Biochemist: The target is a protein-tyrosine-phosphatase from Edaphobacter modestus.

Target sequence: MLFVCEHGNVKSLMAASYFNQLAQELRLPFRAVSRGIAPDSTTVPPAIIQGLRADGFDVSSFHPSAVTSSDVSASQRVITIGTVLPVDAQLASAQPKIEQWNDVPPASVGYGATRDSLKRHIKELVEQLDKR

Starting binder: SNEEFLRYVEGLSEEEVFKIKAELIKELHDLYKQLIKAIAEGKSKKEINRIKRKAKIAYDRIKIVTPMVS

Modelled complex:
Amino acid sequence: MLFVCEHGNVKSLMAASYFNQLAQELRLPFRAVSRGIAPDSTTVPPAIIQGLRADGFDVSSFHPSAVTSSDVSASQRVITIGTVLPVDAQLASAQPKIEQWNDVPPASVGYGATRDSLKRHIKELVEQLDKR
Amino acid sequence: SNEEFLRYVEGLSEEEVFKIKAELIKELHDLYKQLIKAIAEGKSKKEINRIKRKAKIAYDRIKIVTPMVS
């Protein structure tokens, strides 16, 4: 599973964290990674570290990576969160495996609104995977 | 025009602008898919450029609305 947001250190990191927790709890054979279209920092913002820590995640050592065509071609599912995958990365994917989550509020509006939106999407995604 | 688009969205609520941004992102993604397909099918340069121009409009509109909802 590949989650992609603009910078790779907020929405996609939150999504991957909640996905991996739920998949582990349900003993599903899926794990997720986080990438950015254009990472602009080497670290996670403190507010995101604190918010995820309150939910039991330690992301203080996470460093965002730019998405590559290899990331896309190696992933069973690719989810974009409020961003557009570049043309060369879209070429690497088998359409229609790119899913778009464009309704996730930005974390600057409020951490809780972003978190709740991502958790709702993650629950729906995992339910689809579990029904296999 | 970009000026007409800006005047239009300036009259809207933040929630309405966010929904427009979400629609533009989906549109740009779909235009990139169309561009890939048109190139692979050997469509004319004229048709490919038409898709590119539509993609630039959507891209520019995303840039216009992004500061309004962040």

Structural biologist: All structures and binding effects here come from computation, not measurement.

Biochemist: Which way does affinity move with L28M and H29Q?

Structural biologist: Downward, in the prediction. The binder's Met28 keeps leucine's contact with target Val84. Nearby on helix 2, His29 hydrogen-bonds to target Gln90 and rests against Ile98 and Gln100, whereas glutamine engages only Gln100. That narrower reach may outweigh new bonds to the target's backbone elsewhere. The starting binder remains the template, our best design so far.

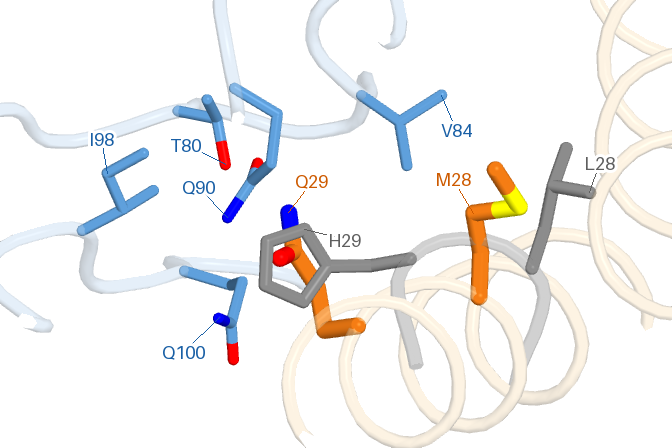
H29Q and L28M near target Val84, Gln90, Ile98 and Gln100, with old side chains gray, new ones orange and target residues blue. The close-ups each come from a single predicted structure, whose polar contacts are dashed; the text counts only contacts that most of the models share.

Biochemist: Do H29L and V69H reduce binding?

Structural biologist: Yes, predicted binding falls, and the candidate has no reliable placement. Leucine cannot make histidine's hydrogen bond, while the binder's Val69, on helix 3, only grazes target Pro106 in the template. I suspect H29L more.

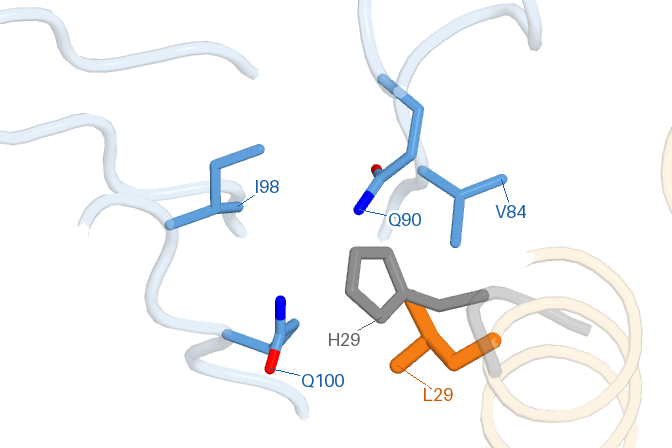
H29L beside target Gln90, Ile98 and Gln100.

Biochemist: Do I25K and Y32A leave affinity intact?

Structural biologist: No, predicted affinity drops sharply, with no dependable pose. In the template, Ile25 lies against target Gly82, Val84 and Asn102, and Tyr32 covers Val84 and Val87. Adding a charge and removing a ring could each spoil this largely nonpolar contact.

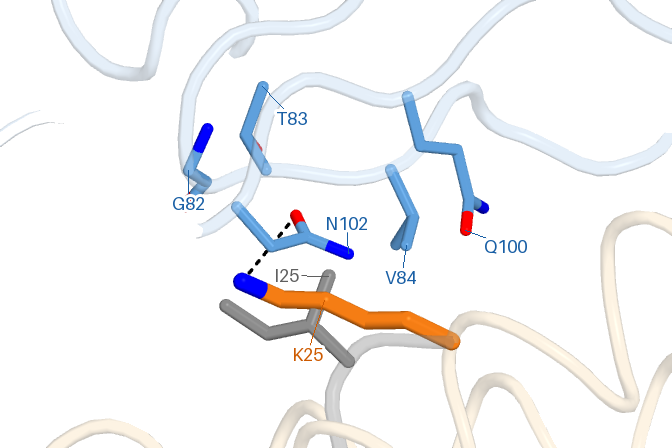
I25K beside target Gly82, Val84 and Asn102.

Biochemist: Could H29L with S70N boost binding?

Structural biologist: No, it is expected to reduce binding, and the pose is uncertain. The binder's terminal Ser70 merely brushes target Pro106 and Ser108. Both candidates carrying Leu29 fall back, which suggests that histidine's polar ring matters.

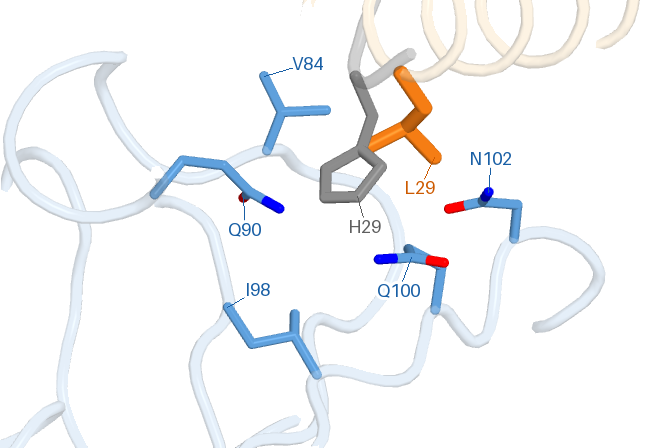
H29L near target Val84, Gln90 and Gln100.

Biochemist: I need a binder at least as good as the template. Does A22F with I36A clear that bar?

Structural biologist: No, its predicted binding falls short. The binder's Phe22 meets target Asn102, as alanine does. But Ile36 nestles against target Val87, Gln90 and Leu91, while Ala36 scarcely reaches Leu91. Lost hydrophobic packing is a plausible cause, and His29 also loses its bond to Gln90.

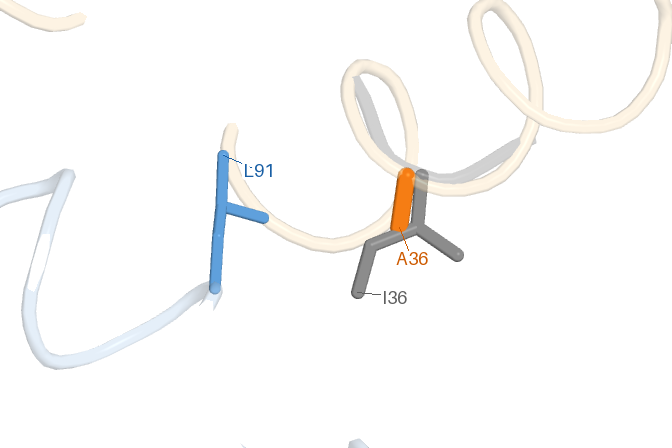
I36A near target Leu91, with the old binder laid onto the new pose.

Biochemist: Where does H29R land relative to the template?

Structural biologist: Below it in predicted affinity. Arginine keeps contact with target Gln100 but loses Ile98 and the Gln90 bond. This lone replacement suggests that a long, flexible side chain cannot bridge those residues as the compact ring does.

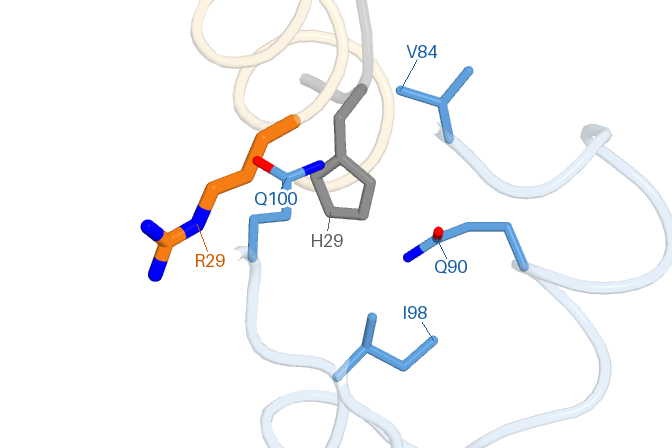
H29R among target Gln90, Ile98 and Gln100.

Biochemist: Which way does affinity go with I25H and I36L?

Structural biologist: Steeply downward in the model, with no trustworthy pose. Histidine may fit poorly where isoleucine meets target Gly82 and Val84, and leucine branches differently where Ile36 meets Val87 and Leu91. Their effects cannot be separated.

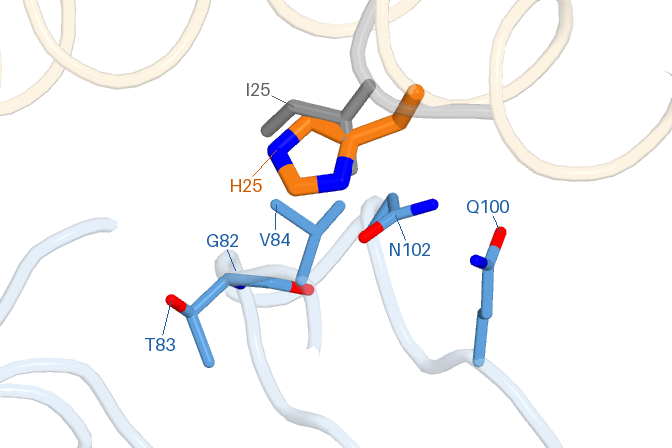
I25H near target Gly82, Val84 and Asn102.

Biochemist: Does K33P reduce binding?

Structural biologist: Yes, greatly, by prediction, and the placement becomes unreliable. The binder's Lys33 hardly meets target Gln90, so lost contact explains little. Proline lacks the backbone NH that a helix needs and probably distorts helix 2 right beside Tyr32.

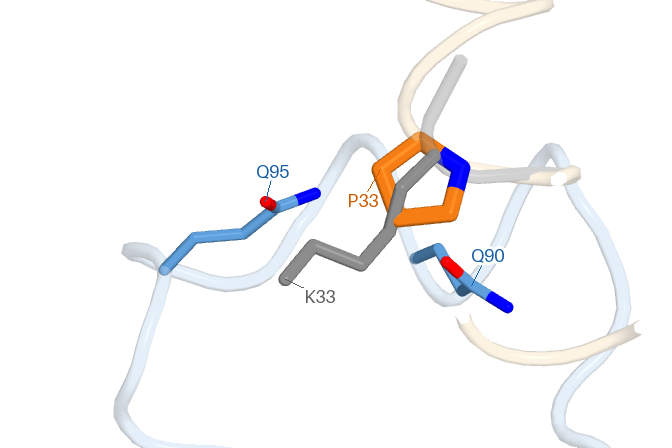
K33P near target Gln90 and Gln95, with the variant laid onto the earlier pose.

Biochemist: Is affinity intact with Y32T?

Structural biologist: No, computed affinity plunges, and no convincing pose emerges. Threonine is presumably too short to cover target Val84 and Val87 as the tyrosine ring does.

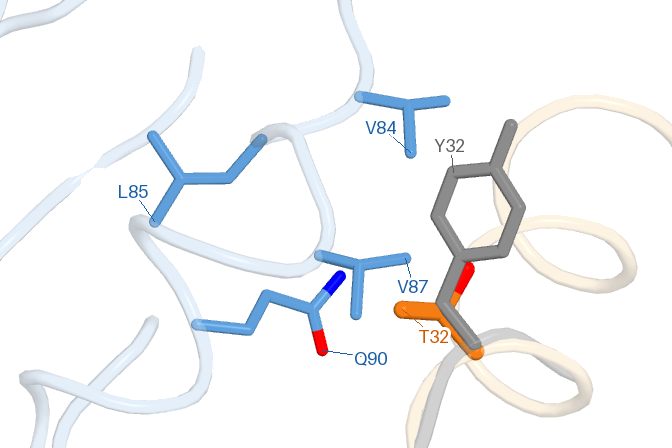
Y32T near target Val84 and Val87, with the variant laid onto the earlier pose.

Biochemist: Could F18R and K33Y strengthen binding?

Structural biologist: No, predicted binding stays about level, so the template stands. The binder's Phe18 rests on target Asp103 and Pro106, whereas arginine finds no lasting partner. The pose shifts: Tyr33 reaches target Lys97, and Tyr32 bonds to the backbone of Leu85 and Val87. Gains may offset losses.

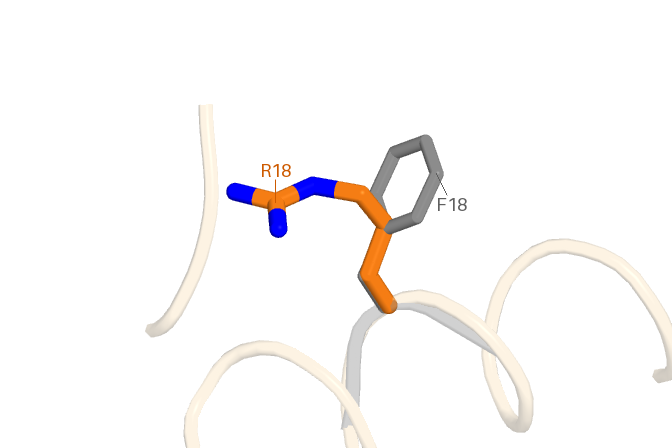
F18R with the old binder laid onto the new pose and no target residue near enough to draw.

Biochemist: Does F18M at least match the template?

Structural biologist: No, it falls short in the prediction. Methionine keeps target Pro106 but loses Asp103. A flat ring seems to cover this loop better, at least without compensating contacts elsewhere.

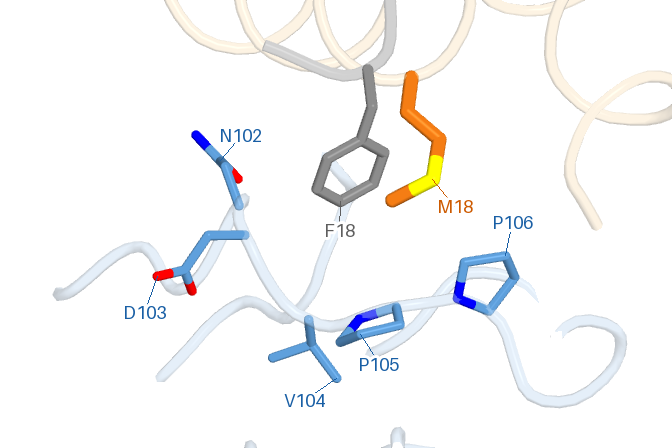
F18M beside target Asp103 and Pro106.

Biochemist: Where does K26A land?

Structural biologist: Above the template in predicted binding, so it is carried forward. Lysine and alanine both only skim target Gln100 and Asn102, leaving the gain unexplained by contacts. Alanine may steady helix 2 or relieve crowding.

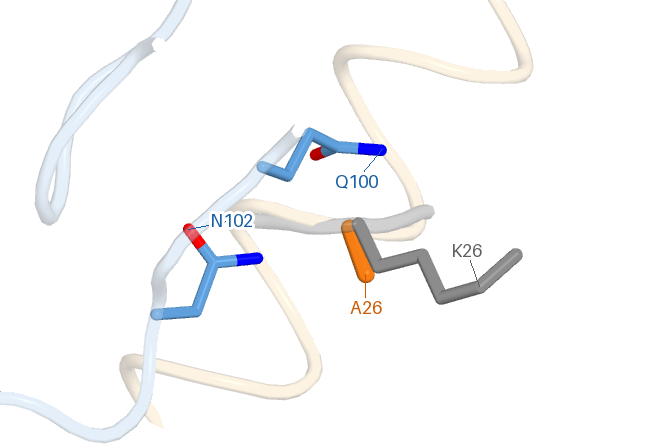
K26A near target Gln100 and Asn102.

Biochemist: Which direction does Y32Q take affinity?

Structural biologist: Far downward, as modelled, with the pose unresolved. Glutamine is longer than threonine but offers no broad nonpolar face for target Val84 and Val87, so length alone appears insufficient.

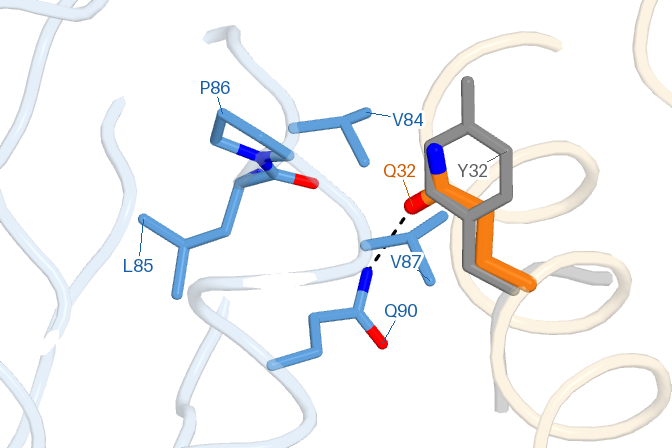
Y32Q near target Val84 and Val87.

Biochemist: Do F18L and Y32F reduce binding?

Structural biologist: Yes, the predicted loss is large. The template's Phe18 now spans target Asp103, Pro105 and Pro106, and leucine keeps only Pro106. Phe32 retains target Val84 and Val87 and adds Pro86 and Gln90, so extra contacts guarantee nothing. The missing ring at 18, the missing hydroxyl at 32, or both could be responsible.

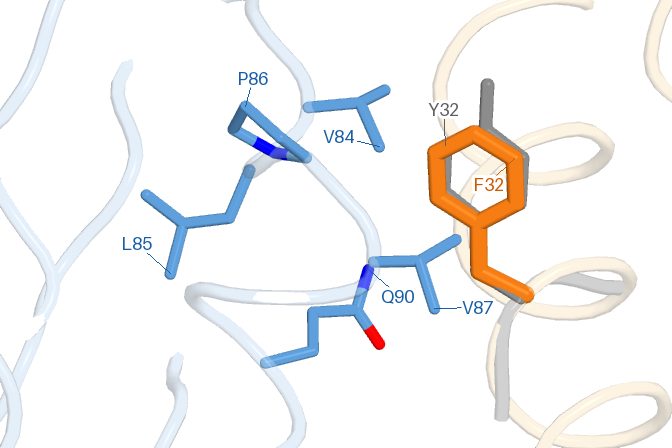
Y32F beside target Val84, Pro86, Val87 and Gln90.

Biochemist: Do I25N and T66D preserve affinity?

Structural biologist: Predicted affinity actually increases, and both enter the template. Asn25 gives up isoleucine's packing against target Gly82 and Thr83, keeps Val84 and Asn102, and hydrogen-bonds to Asn102 and, through a backbone contact, Gln100. A small amide may suit this partly polar spot better than bulkier lysine or histidine. Binder position 66, on helix 3, has no stable target contact before or after, though an indirect contribution remains possible.

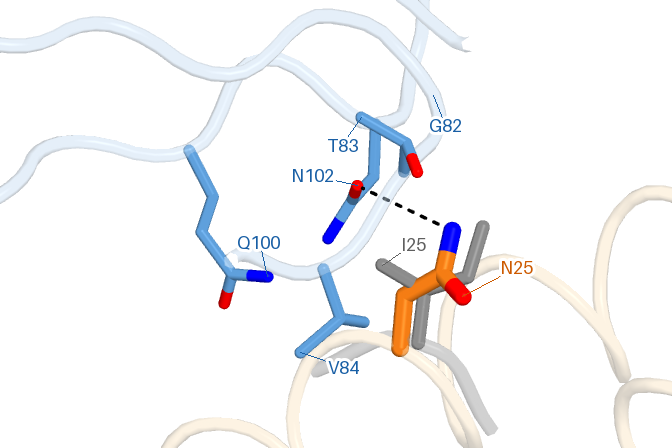
I25N among target Gly82, Val84, Gln100 and Asn102.

Biochemist: Could L28V boost binding?

Structural biologist: No, it is predicted to weaken it. Valine still touches target Val84, and the binder's Tyr59 and Ile62 join it there, but Tyr32 loses Val84 and His29 loses its Gln90 bond. The shorter side chain may let the helix settle less favorably.

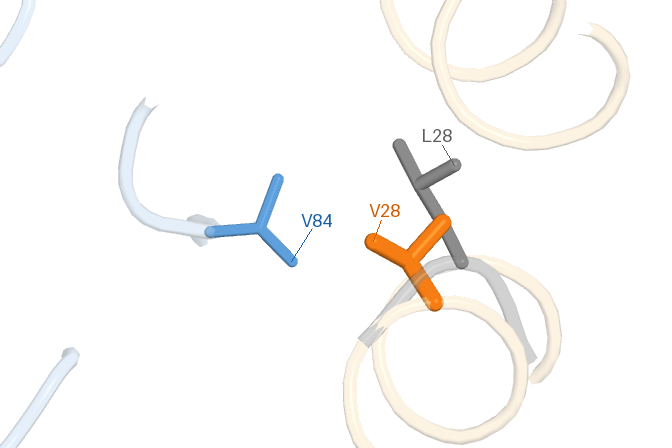
L28V against target Val84.

Biochemist: Does E14W with L35I equal the template?

Structural biologist: It surpasses it in predicted binding, and both are kept. The binder's Glu14 has no consistent partner, whereas tryptophan lies on target Pro106 and Val109, taking over Pro106 from Phe18. Position 35 only brushes target Val87 either way. The new hydrophobic contact is the likelier cause, though neither replacement appears alone.

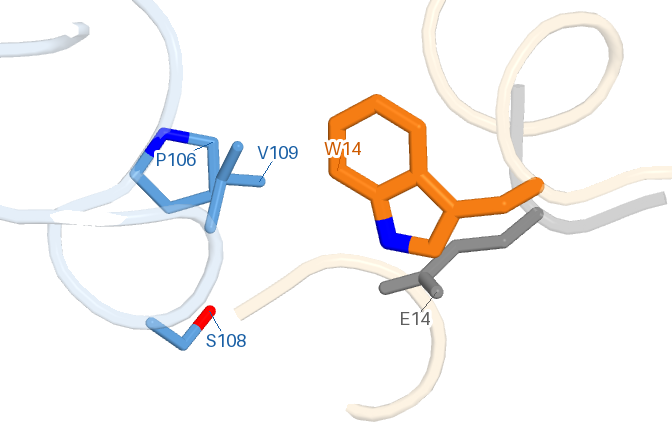
E14W beside target Pro106 and Val109.

Biochemist: Which design is best overall?

Structural biologist: The one combining E14W, I25N, K26A, L35I and T66D. Its predicted binding is far better than the starting binder's, with a confidently modelled interface.

Final binder: SNEEFLRYVEGLSWEEVFKIKAELNAELHDLYKQIIKAIAEGKSKKEINRIKRKAKIAYDRIKIVDPMVS

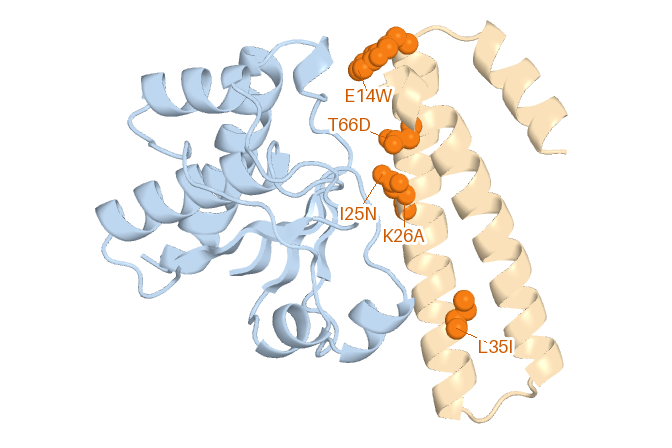
The final complex, with the target pale blue, the binder pale orange and the changed side chains as orange spheres.

Biochemist: What does this target want from a binder?

Structural biologist: The predictions favor an unbroken helix 2 with nonpolar patches flanking precise hydrogen bonds. At one end, the binder's aromatic Trp14 covers target Pro106 and Val109, and Phe18 meets Asp103. At the other, Leu28 and Tyr32 rest on target Val84, with the tyrosine extending across Leu85 to Val87, while Ile36 reaches Val87 and Leu91.

Between them, compact polar side chains are favored: Asn25 bonds to target Asn102 and, in the final model, the Gly82 backbone, and His29 bonds to Gln90. Alanine suffices at binder positions 22 and 26. At the edge, the binder's Lys63 forms a salt bridge with target Glu6, and Ser70 makes a backbone hydrogen bond with Ser108.

The predictions argue against proline within helix 2, replacing Tyr32 or His29, and shortening Leu28. Methionine or leucine at 18, bulky polar residues at 25 and changes to Ile36 also look unfavorable, though most of that evidence comes from paired replacements.